# Shaping a minibinder against a tail fiber assembly protein

Our target is a tail fiber assembly protein from Chromobacteriaceae, or possibly one domain of it: MTIFYSAGTGGFYDSEIHGEGYPADVVQVEVSVYEALFRGQEAGKLIQSDGNGCPVLVDGPALSIEQQRQARIARCQGEIGRLETDQHRAVRELLTLMLGGAVPADALRTEAGQKLQQVDTAIARLRAMMERIGKAQTVTELDEVV

Our starting binder has 83 residues: MEEPIPNRIAYAYGKAAIDGIPIEDPDVVKRRALITGPPDHDDVWRRTFVVRDYDADGEVIDRYRYTVTVAPDETVTIEEERL

The predicted pose of the binder on its target:
């Protein structure tokens, strides 16, 4: 998979999907750079072109406290949704082991049991973060939620 | 006269909606979503995500195109196309 960025359109293009139907001004972007750019955008930065047509992160206009709360909550909800797939699979594997005769304590010590514990802990932390985000009254308080 | 919501906010809603789509195929172990194509900024925030689902061997076994619209009132609409 090869990713391109066009400063002219502000868009990213995937070679497997777009073929050669992307703008003439594109520059190639490594996947790791692409992922870092979008992590920065999720953290509140902007993606803009630099003087060479390459994508970079910059600080953006201040968001209202309400906007920041809502965006952070949406991100937590999305992360929970992704984790719930892993949770359901781990539960299914544990049920299969126990129906096959495994004692629950032994089943929980398997990779599936360890995975379930990790996923449950991560979901619980995200839900606690959402509660703290909802109560935060300042940007400083929001930034303290980790 | 419509005022689009800030890109960072719309992206957060759109990405969260994509991340929350259930993965029902048990052979899928990883999903990657990449926003692609030019921005569409007419009346609403509208972007395309290409989603690839991977098996345990790292092979792509499903591909989707999601057209995601985020209205100024933060309503998210998703149109799915299996590729």
């Amino acid at each position: 998979m090869t990713i391109f960025y066009s400063a002219g359109t502000g868009g990213f293009y995937d070679s497997e999907i777009h073929g050669e139907g992307y703008p003439a001004d594109v520059v190639q972007v490594e996947v790791s750079v692409y992922e870092a750019l979008f992590r920065g955008q999720e953290a509140g930065k902007l993606i803009q072109s630099d003087g060479n047509g390459c994508p970079v992160l910059v600080d953006g206009p201040a968001l209202s406290i309400e906007q920041q709360r809502q965006a952070r909550i949406a991100r937590c909800q999305g992360e929970i949704g992704r984790l719930e797939t892993d949770q359901h699979r781990a539960v299914r594997e544990l049920l299969t082991l126990m129906l096959g005769g495994a004692v629950p304590a032994d089943a929980l010590r398997t990779e599936a049991g360890q995975k379930l514990q990790q996923v449950d802990t991560a979901i619980a932390r995200l839900r606690a973060m959402m509660e703290r985000i909802g109560k935060a009254q300042t940007v400083t308080e929001l930034d303290e939620v980790v | 006269m419509e005022e689009p919501i800030p890109n960072r906010i719309a992206y957060a809603y759109g990405k969260a909606a994509i991340d929350g789509i259930p993965i029902e195929d048990p052979d899928v172990v990883k999903r990657r979503a990449l926003i692609t194509g030019p921005p569409d900024h007419d009346d609403v925030w509208r972007r395309t995500f290409v989603v690839r689902d991977y098996d345990a061997d790292g092979e792509v076994i499903d591909r989707y195109r999601y057209t995601v619209t985020v209205a100024p009132d933060e309503t998210v609409t998703i149109e799915e196309e299996r590729l």

Let's look at the site. The binder's first helix runs past the target's Phe38, Glu42 and Leu63, then along a target helix bearing Ala71, Ala74 and Arg82. The binder's first strand and the following loop meet the target's Tyr34 and the stretch from Gly10 to His18.

Every structure and outcome here is computed, and none is measured. Each design swaps binder residues in the incumbent, our best design so far.

## Design 1

We begin with p.Asn7Tyr, p.Asp19Glu, p.Leu34His and p.Ile35Met, which together come out far behind in the prediction. The model cannot place this binder reliably. In the incumbent, Asp19 forms a salt bridge with the target's Arg82, and Leu34 lies against the target's Met1, Ile3 and Tyr34. Polar histidine may suit that greasy patch poorly, but we cannot single out a swap.

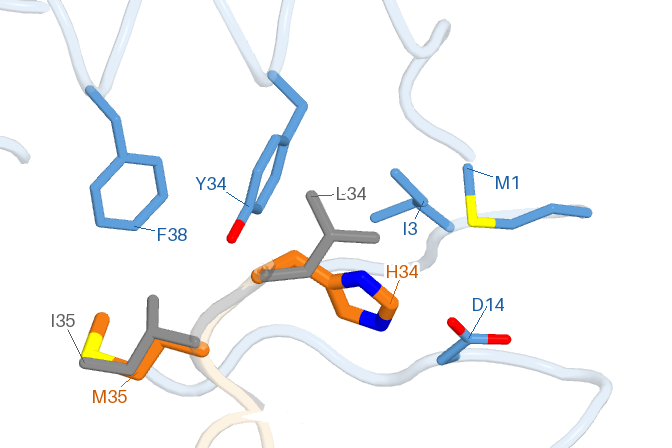
Here p.Leu34His and p.Ile35Met are laid onto the earlier pose near target Ile3, Tyr34 and Phe38, with old side chains gray, new ones orange and target residues blue. Only one of the repeated predictions is pictured each time, with dashes for its possible hydrogen bonds; the text follows the consensus of the predictions, so the two can differ.

## Design 2

With p.Gly20Ala, the prediction comes out level. This first-helix glycine only grazes the target's Gly81, and alanine merely brushes Gly78, Gly81 and Arg82 there. The added methyl seems to find little to hold.

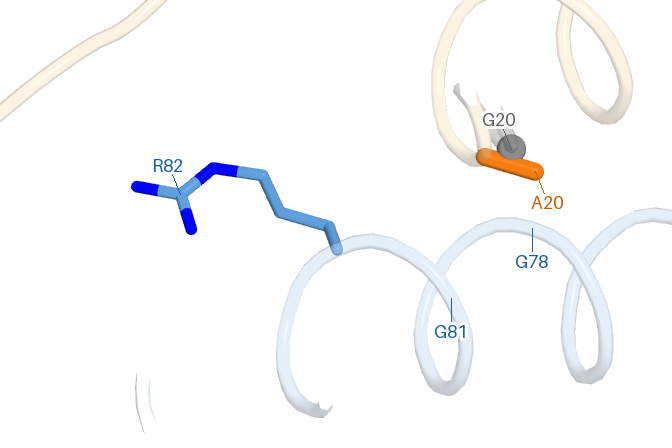
We see p.Gly20Ala beside target Gly78, Gly81 and Arg82.

## Design 3

The swap p.Asp42Gly comes out ahead in the prediction and gives us a new incumbent. Neither residue at this loop position makes lasting contact with the target. Elsewhere, the binder's Ile23 trades packing against the target's Thr85 for backbone hydrogen bonds to Thr85 and Arg89. Glycine may let the loop relax, but the contacts leave the cause open.

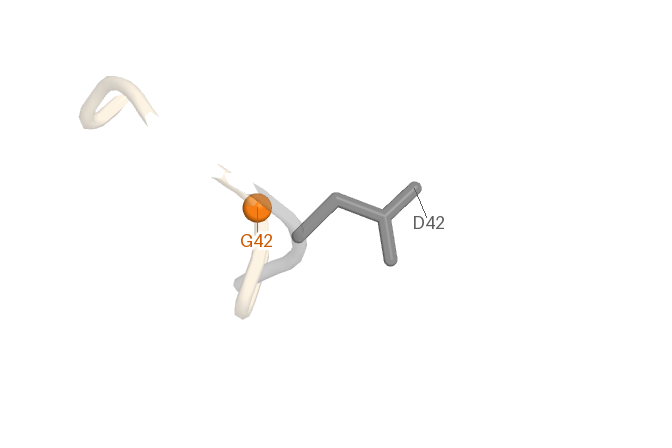
This is p.Asp42Gly, with no target residue close enough to draw.

## Design 4

Next, p.Tyr11Leu lands far behind in the prediction. From the first helix, tyrosine rests against the target's Phe38 and Glu42; with leucine, no dependable binding arrangement emerges. Both can bury hydrophobic surface, so the flat aromatic ring is probably what matters.

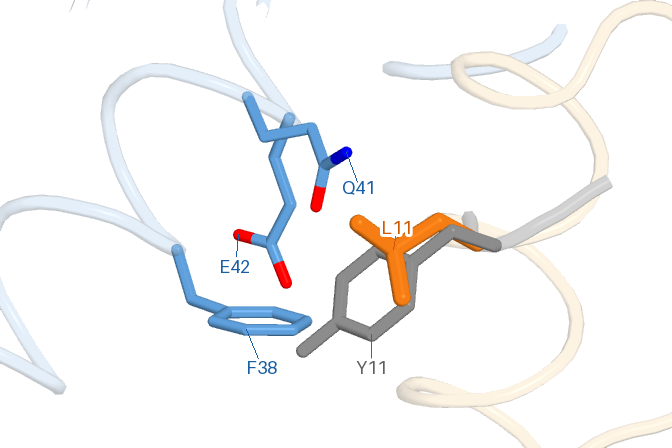
We see p.Tyr11Leu with target Phe38, Gln41 and Glu42.

## Design 5

For p.Pro39Tyr, the prediction is a draw, so proline stays. Both residues at this loop position sit against the target's Gly10, and tyrosine adds a main-chain hydrogen bond with the target's Thr9. The binder's Arg8 also changes partners, with no net advantage.

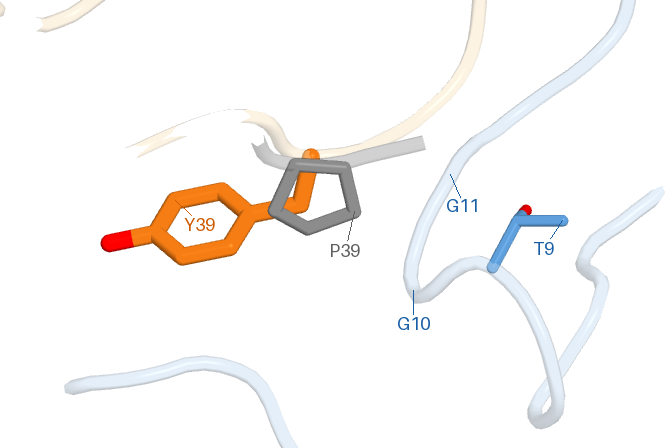
Here is p.Pro39Tyr near target Thr9, Gly10 and Gly11.

## Design 6

Reversing a charge with p.Glu74Lys comes out level in the prediction. On the binder's fourth strand, either residue only skims the target's Gln70, which probably explains the indifference to charge.

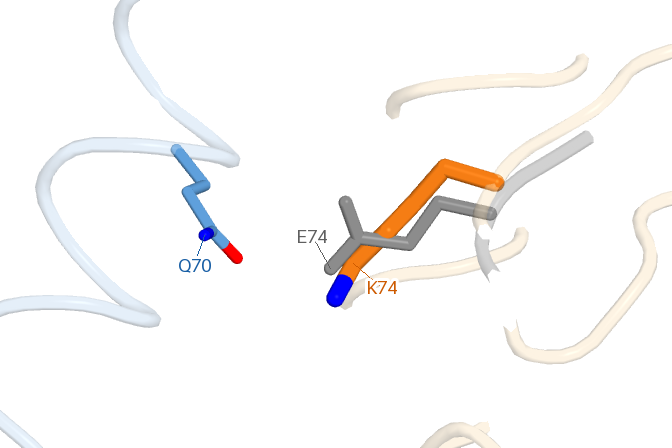
This view shows p.Glu74Lys and target Gln70.

## Design 7

The prediction puts p.Ile23Pro behind. Proline keeps this loop's contact with the target's Arg82 but loses isoleucine's backbone hydrogen bonds to the target's Thr85 and Arg89. The binder's Asp25 loses its bond to Arg89 too. Proline restricts the backbone and lacks an amide hydrogen, so it plausibly spoils the loop's fit.

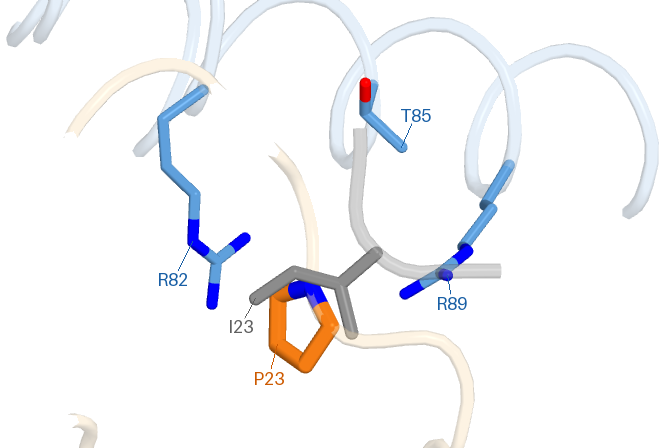
We see p.Ile23Pro beside target Arg82, Thr85 and Arg89.

## Design 8

Together, p.Pro6Gln, p.Ile9Thr, p.Arg31Trp and p.Arg32Val come out far behind in the prediction. The complex becomes too uncertain to read. In the incumbent, Pro6 and Ile9 cover the target's Leu63, and Arg32 touches the target's Met1. Removing Arg31 should ease repulsion from the target's Arg82, but more polar residues over Leu63 may cost more. The swaps cannot be separated.

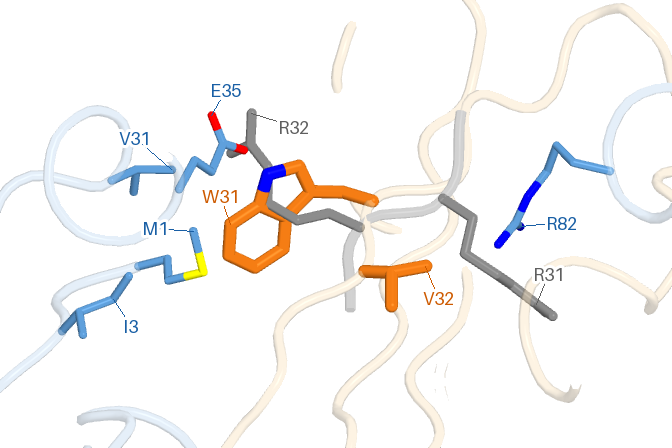
Here p.Arg31Trp and p.Arg32Val are laid onto the earlier pose near target Met1, Glu35 and Arg82.

## Design 9

Combining p.Ala12Leu, p.Tyr13His, p.Ile18Asp and p.Arg31Gln comes out far behind in the prediction. Again the binder has no reliable placement. Its original Ala12 and Tyr13 meet the target's Ala71 and Ala74, helix against helix. Leucine could crowd that close fit, though any of the swaps might be responsible.

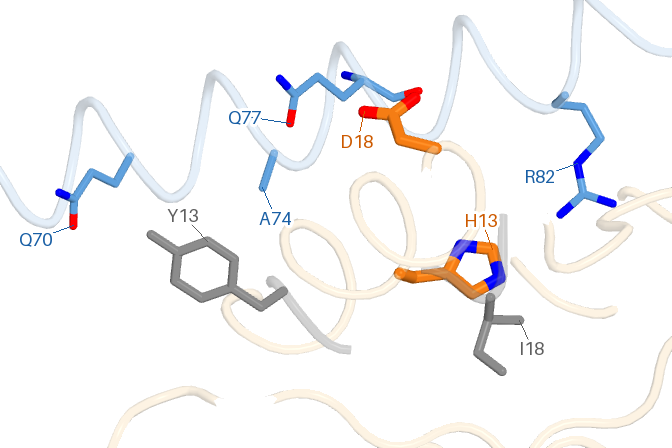
Here p.Tyr13His and p.Ile18Asp are laid onto the earlier pose near target Gln70, Ala74 and Arg82.

## Design 10

With p.Thr36Pro, the design comes out behind in the prediction. This loop position keeps its contact with the target's His18, reaches the target's Ile17 and gains a main-chain hydrogen bond with the target's Tyr13. However, the binder's Pro6, Arg32 and Pro39 lose contacts. A stiffer loop may improve the local fit at the expense of the whole.

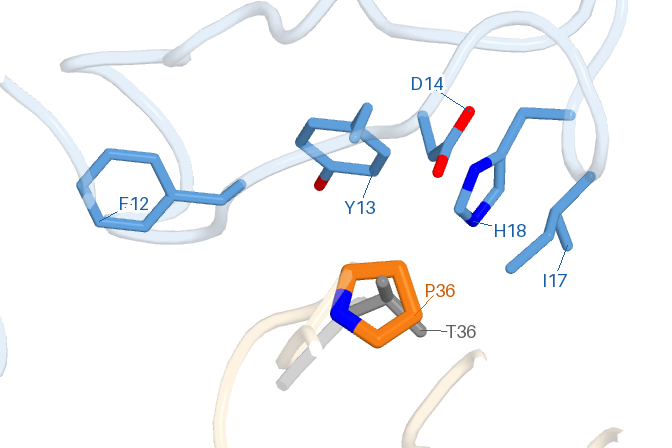
We see p.Thr36Pro with target Tyr13, Ile17 and His18.

## Design 11

Trimming the first strand with p.Ile35Ala leaves the prediction level, and isoleucine stays. Alanine preserves both the backbone hydrogen bond to the target's Tyr34 and the contact with its Phe38. The larger side chain appears dispensable.

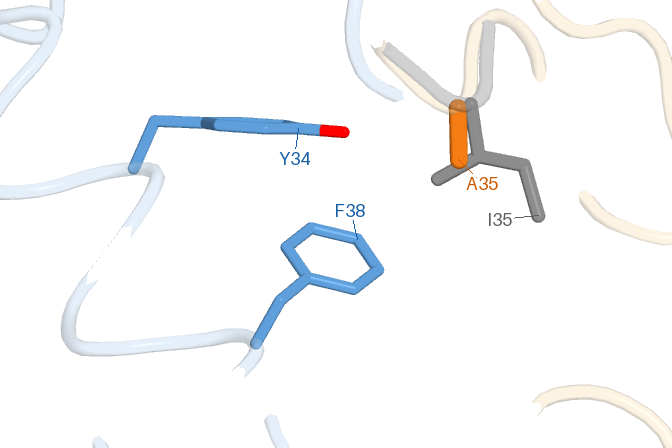
This is p.Ile35Ala beside target Tyr34 and Phe38.

## Design 12

The swap p.Ile9Leu comes out ahead in the prediction and joins the incumbent. Isoleucine touches the target's Leu63 and Gln67, whereas leucine settles against Gln67, Gln70 and Ala71 on the target helix. Leucine branches farther from the backbone and generally suits helices better, and either property could help.

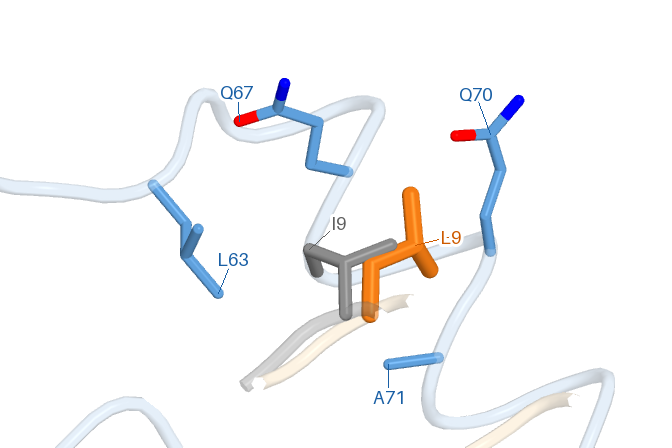
We see p.Ile9Leu among target Leu63, Gln67, Gln70 and Ala71.

## Design 13

One helical turn along, p.Tyr13Leu falls behind in the prediction. Tyrosine lies against the target's Ala74, which leucine scarcely reaches. The binder's Arg8 also loses its hydrogen bonds to the backbone of the target's Gly44 and Pro61. The broad ring may help seat the whole helix.

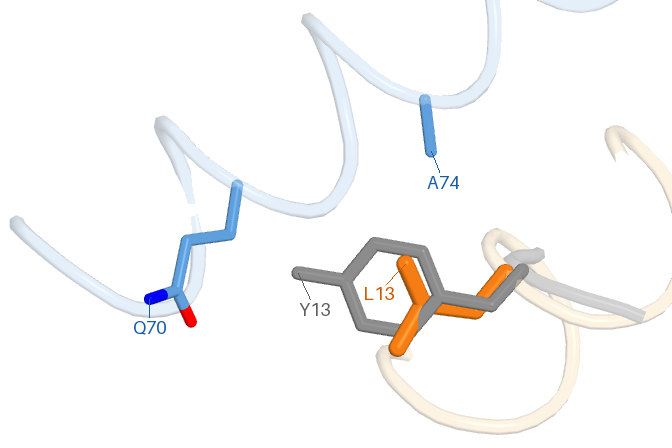
Here is p.Tyr13Leu near target Gln70 and Ala74.

## Design 14

The prediction for p.Arg8Gln is a tie, so arginine stays. From the first helix, glutamine still nestles against the target's Gly44, Leu46 and Leu63, and bonds to the backbone of Pro61, though no longer to that of Gly44. The binder's Lys15 gains a salt bridge with the target's Glu42, while binder backbone bonds to the target's Arg82 disappear. Positive charge seems unnecessary at position 8.

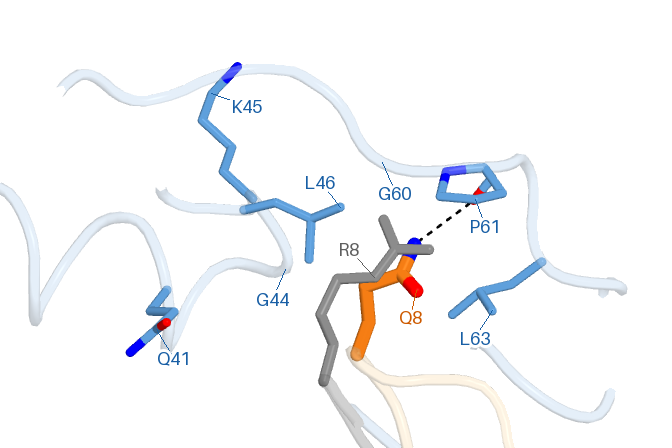
We see p.Arg8Gln with target Gly44, Leu46, Pro61 and Leu63.

## Design 15

With p.Pro26Glu, we come out level in the prediction. Proline in this loop just grazes the target's Arg89. Glutamate brushes the target's Arg89 and Arg92 without forming a salt bridge, so nearby opposite charge apparently isn't enough.

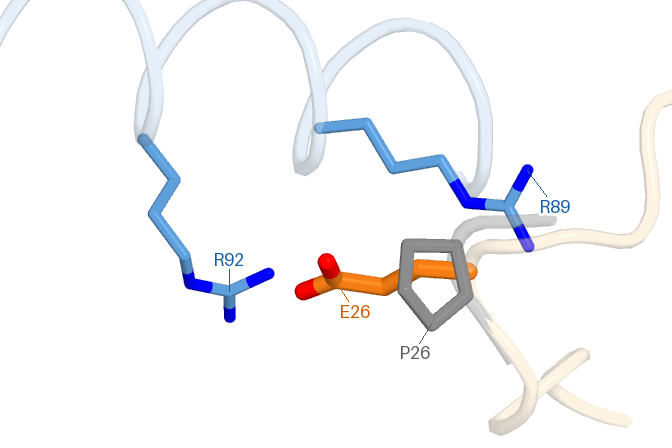
This view shows p.Pro26Glu near target Arg89 and Arg92.

## Design 16

The swap p.Pro39Thr comes out far behind in the prediction. Proline's contact with the target's Gly10 vanishes, as do binder backbone bonds to the target's Arg82. Design 14 loses those bonds without penalty, which points toward the Gly10 contact. Since tyrosine is tolerated here, covering that glycine may matter more than proline's rigidity.

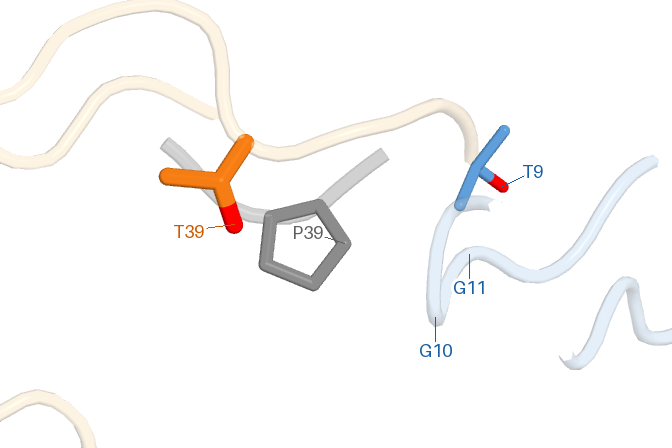
We see p.Pro39Thr near target Thr9, Gly10 and Gly11.

## Design 17

Together, p.Asn7Gln, p.Arg8Gln, p.Tyr11Phe and p.Leu34Met come out ahead in the prediction, and all enter the incumbent. The binder's Gln7 now skims the target's Leu46, and Gln8 repeats its contacts from design 14. Phenylalanine keeps a ring against the target's Phe38 and Glu42 and adds Gln41. Methionine retains leucine's target partners, Ile3, Asp14 and Tyr34.

The binder's Lys15 also meets the target's Phe38 and pairs with Glu42. Since p.Arg8Gln alone is a tie, the other swaps probably contribute, but we cannot say which.

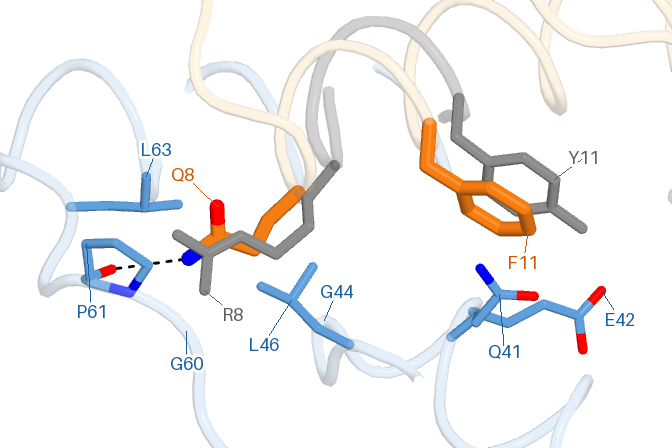
Here are p.Arg8Gln and p.Tyr11Phe with target Gln41, Glu42, Leu46 and Pro61.

## Design 18

The combination of p.Leu9Thr, p.Ala33Tyr, p.Phe49Ala and p.Arg52Lys comes out far behind in the prediction. Threonine hardly reaches the target's Ala71, giving up leucine's snug fit. On the second strand, alanine loses phenylalanine's contact with the target's Phe38, which the new Tyr33 only brushes. Lysine preserves the salt bridges to the target's Asp14 and Glu16. Lost hydrophobic packing is a plausible cause, though no swap is isolated.

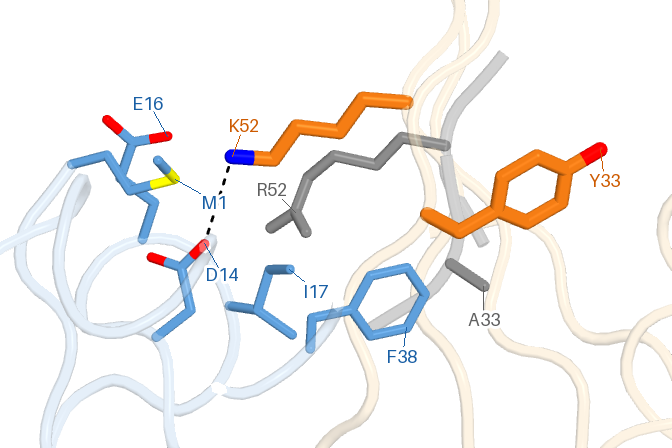
We see p.Arg52Lys and p.Ala33Tyr with target Asp14, Glu16 and Phe38.

## What this target wants

Design 17 is our overall best, far ahead of the start in the prediction and with a confidently modelled interface. It carries p.Asn7Gln, p.Arg8Gln, p.Ile9Leu, p.Tyr11Phe, p.Leu34Met and p.Asp42Gly.

Its sequence is: MEEPIPQQLAFAYGKAAIDGIPIEDPDVVKRRAMITGPPDHGDVWRRTFVVRDYDADGEVIDRYRYTVTVAPDETVTIEEERL

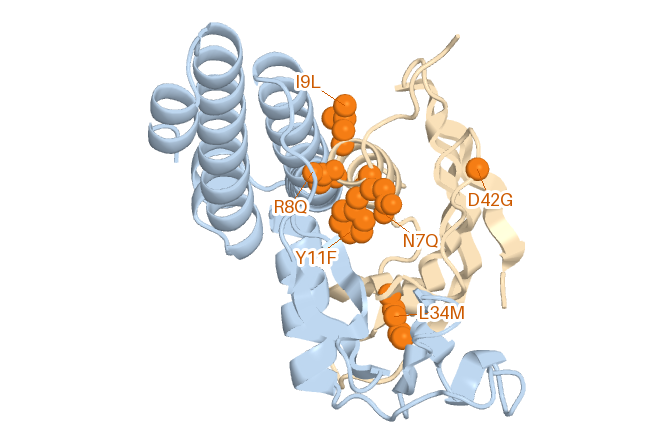
The whole final complex shows the target in pale blue, the binder in pale orange and side chains that differ from the start as orange spheres.

On the binder's first helix, the predictions favor leucine at 9 against the target helix, an aromatic ring at 11 against the target's Phe38, and tyrosine at 13 over the target's Ala74. Position 8 accepts arginine or glutamine, each bonding to the backbone of the target's Pro61. Beyond the helix, they favor proline or tyrosine at 39 over the target's Gly10, and glycine over aspartate at 42.

The best design also keeps hydrophobic Met34 and Phe49 against the target's Tyr34 and Phe38, respectively. Its Lys15 pairs with the target's Glu42, its Asp19 with Arg82, and its Arg52 with Asp14 and Glu16. None of these binder positions is tested alone, so their importance is less certain.

The predictions argue against leucine at 11 or 13, proline at 23 or 36, and threonine at 39, and they offer little for swaps at 20, 26 or 74. Above all, they favor rings and hydrophobic side chains shaped to the target's surface, with loops that keep their fit.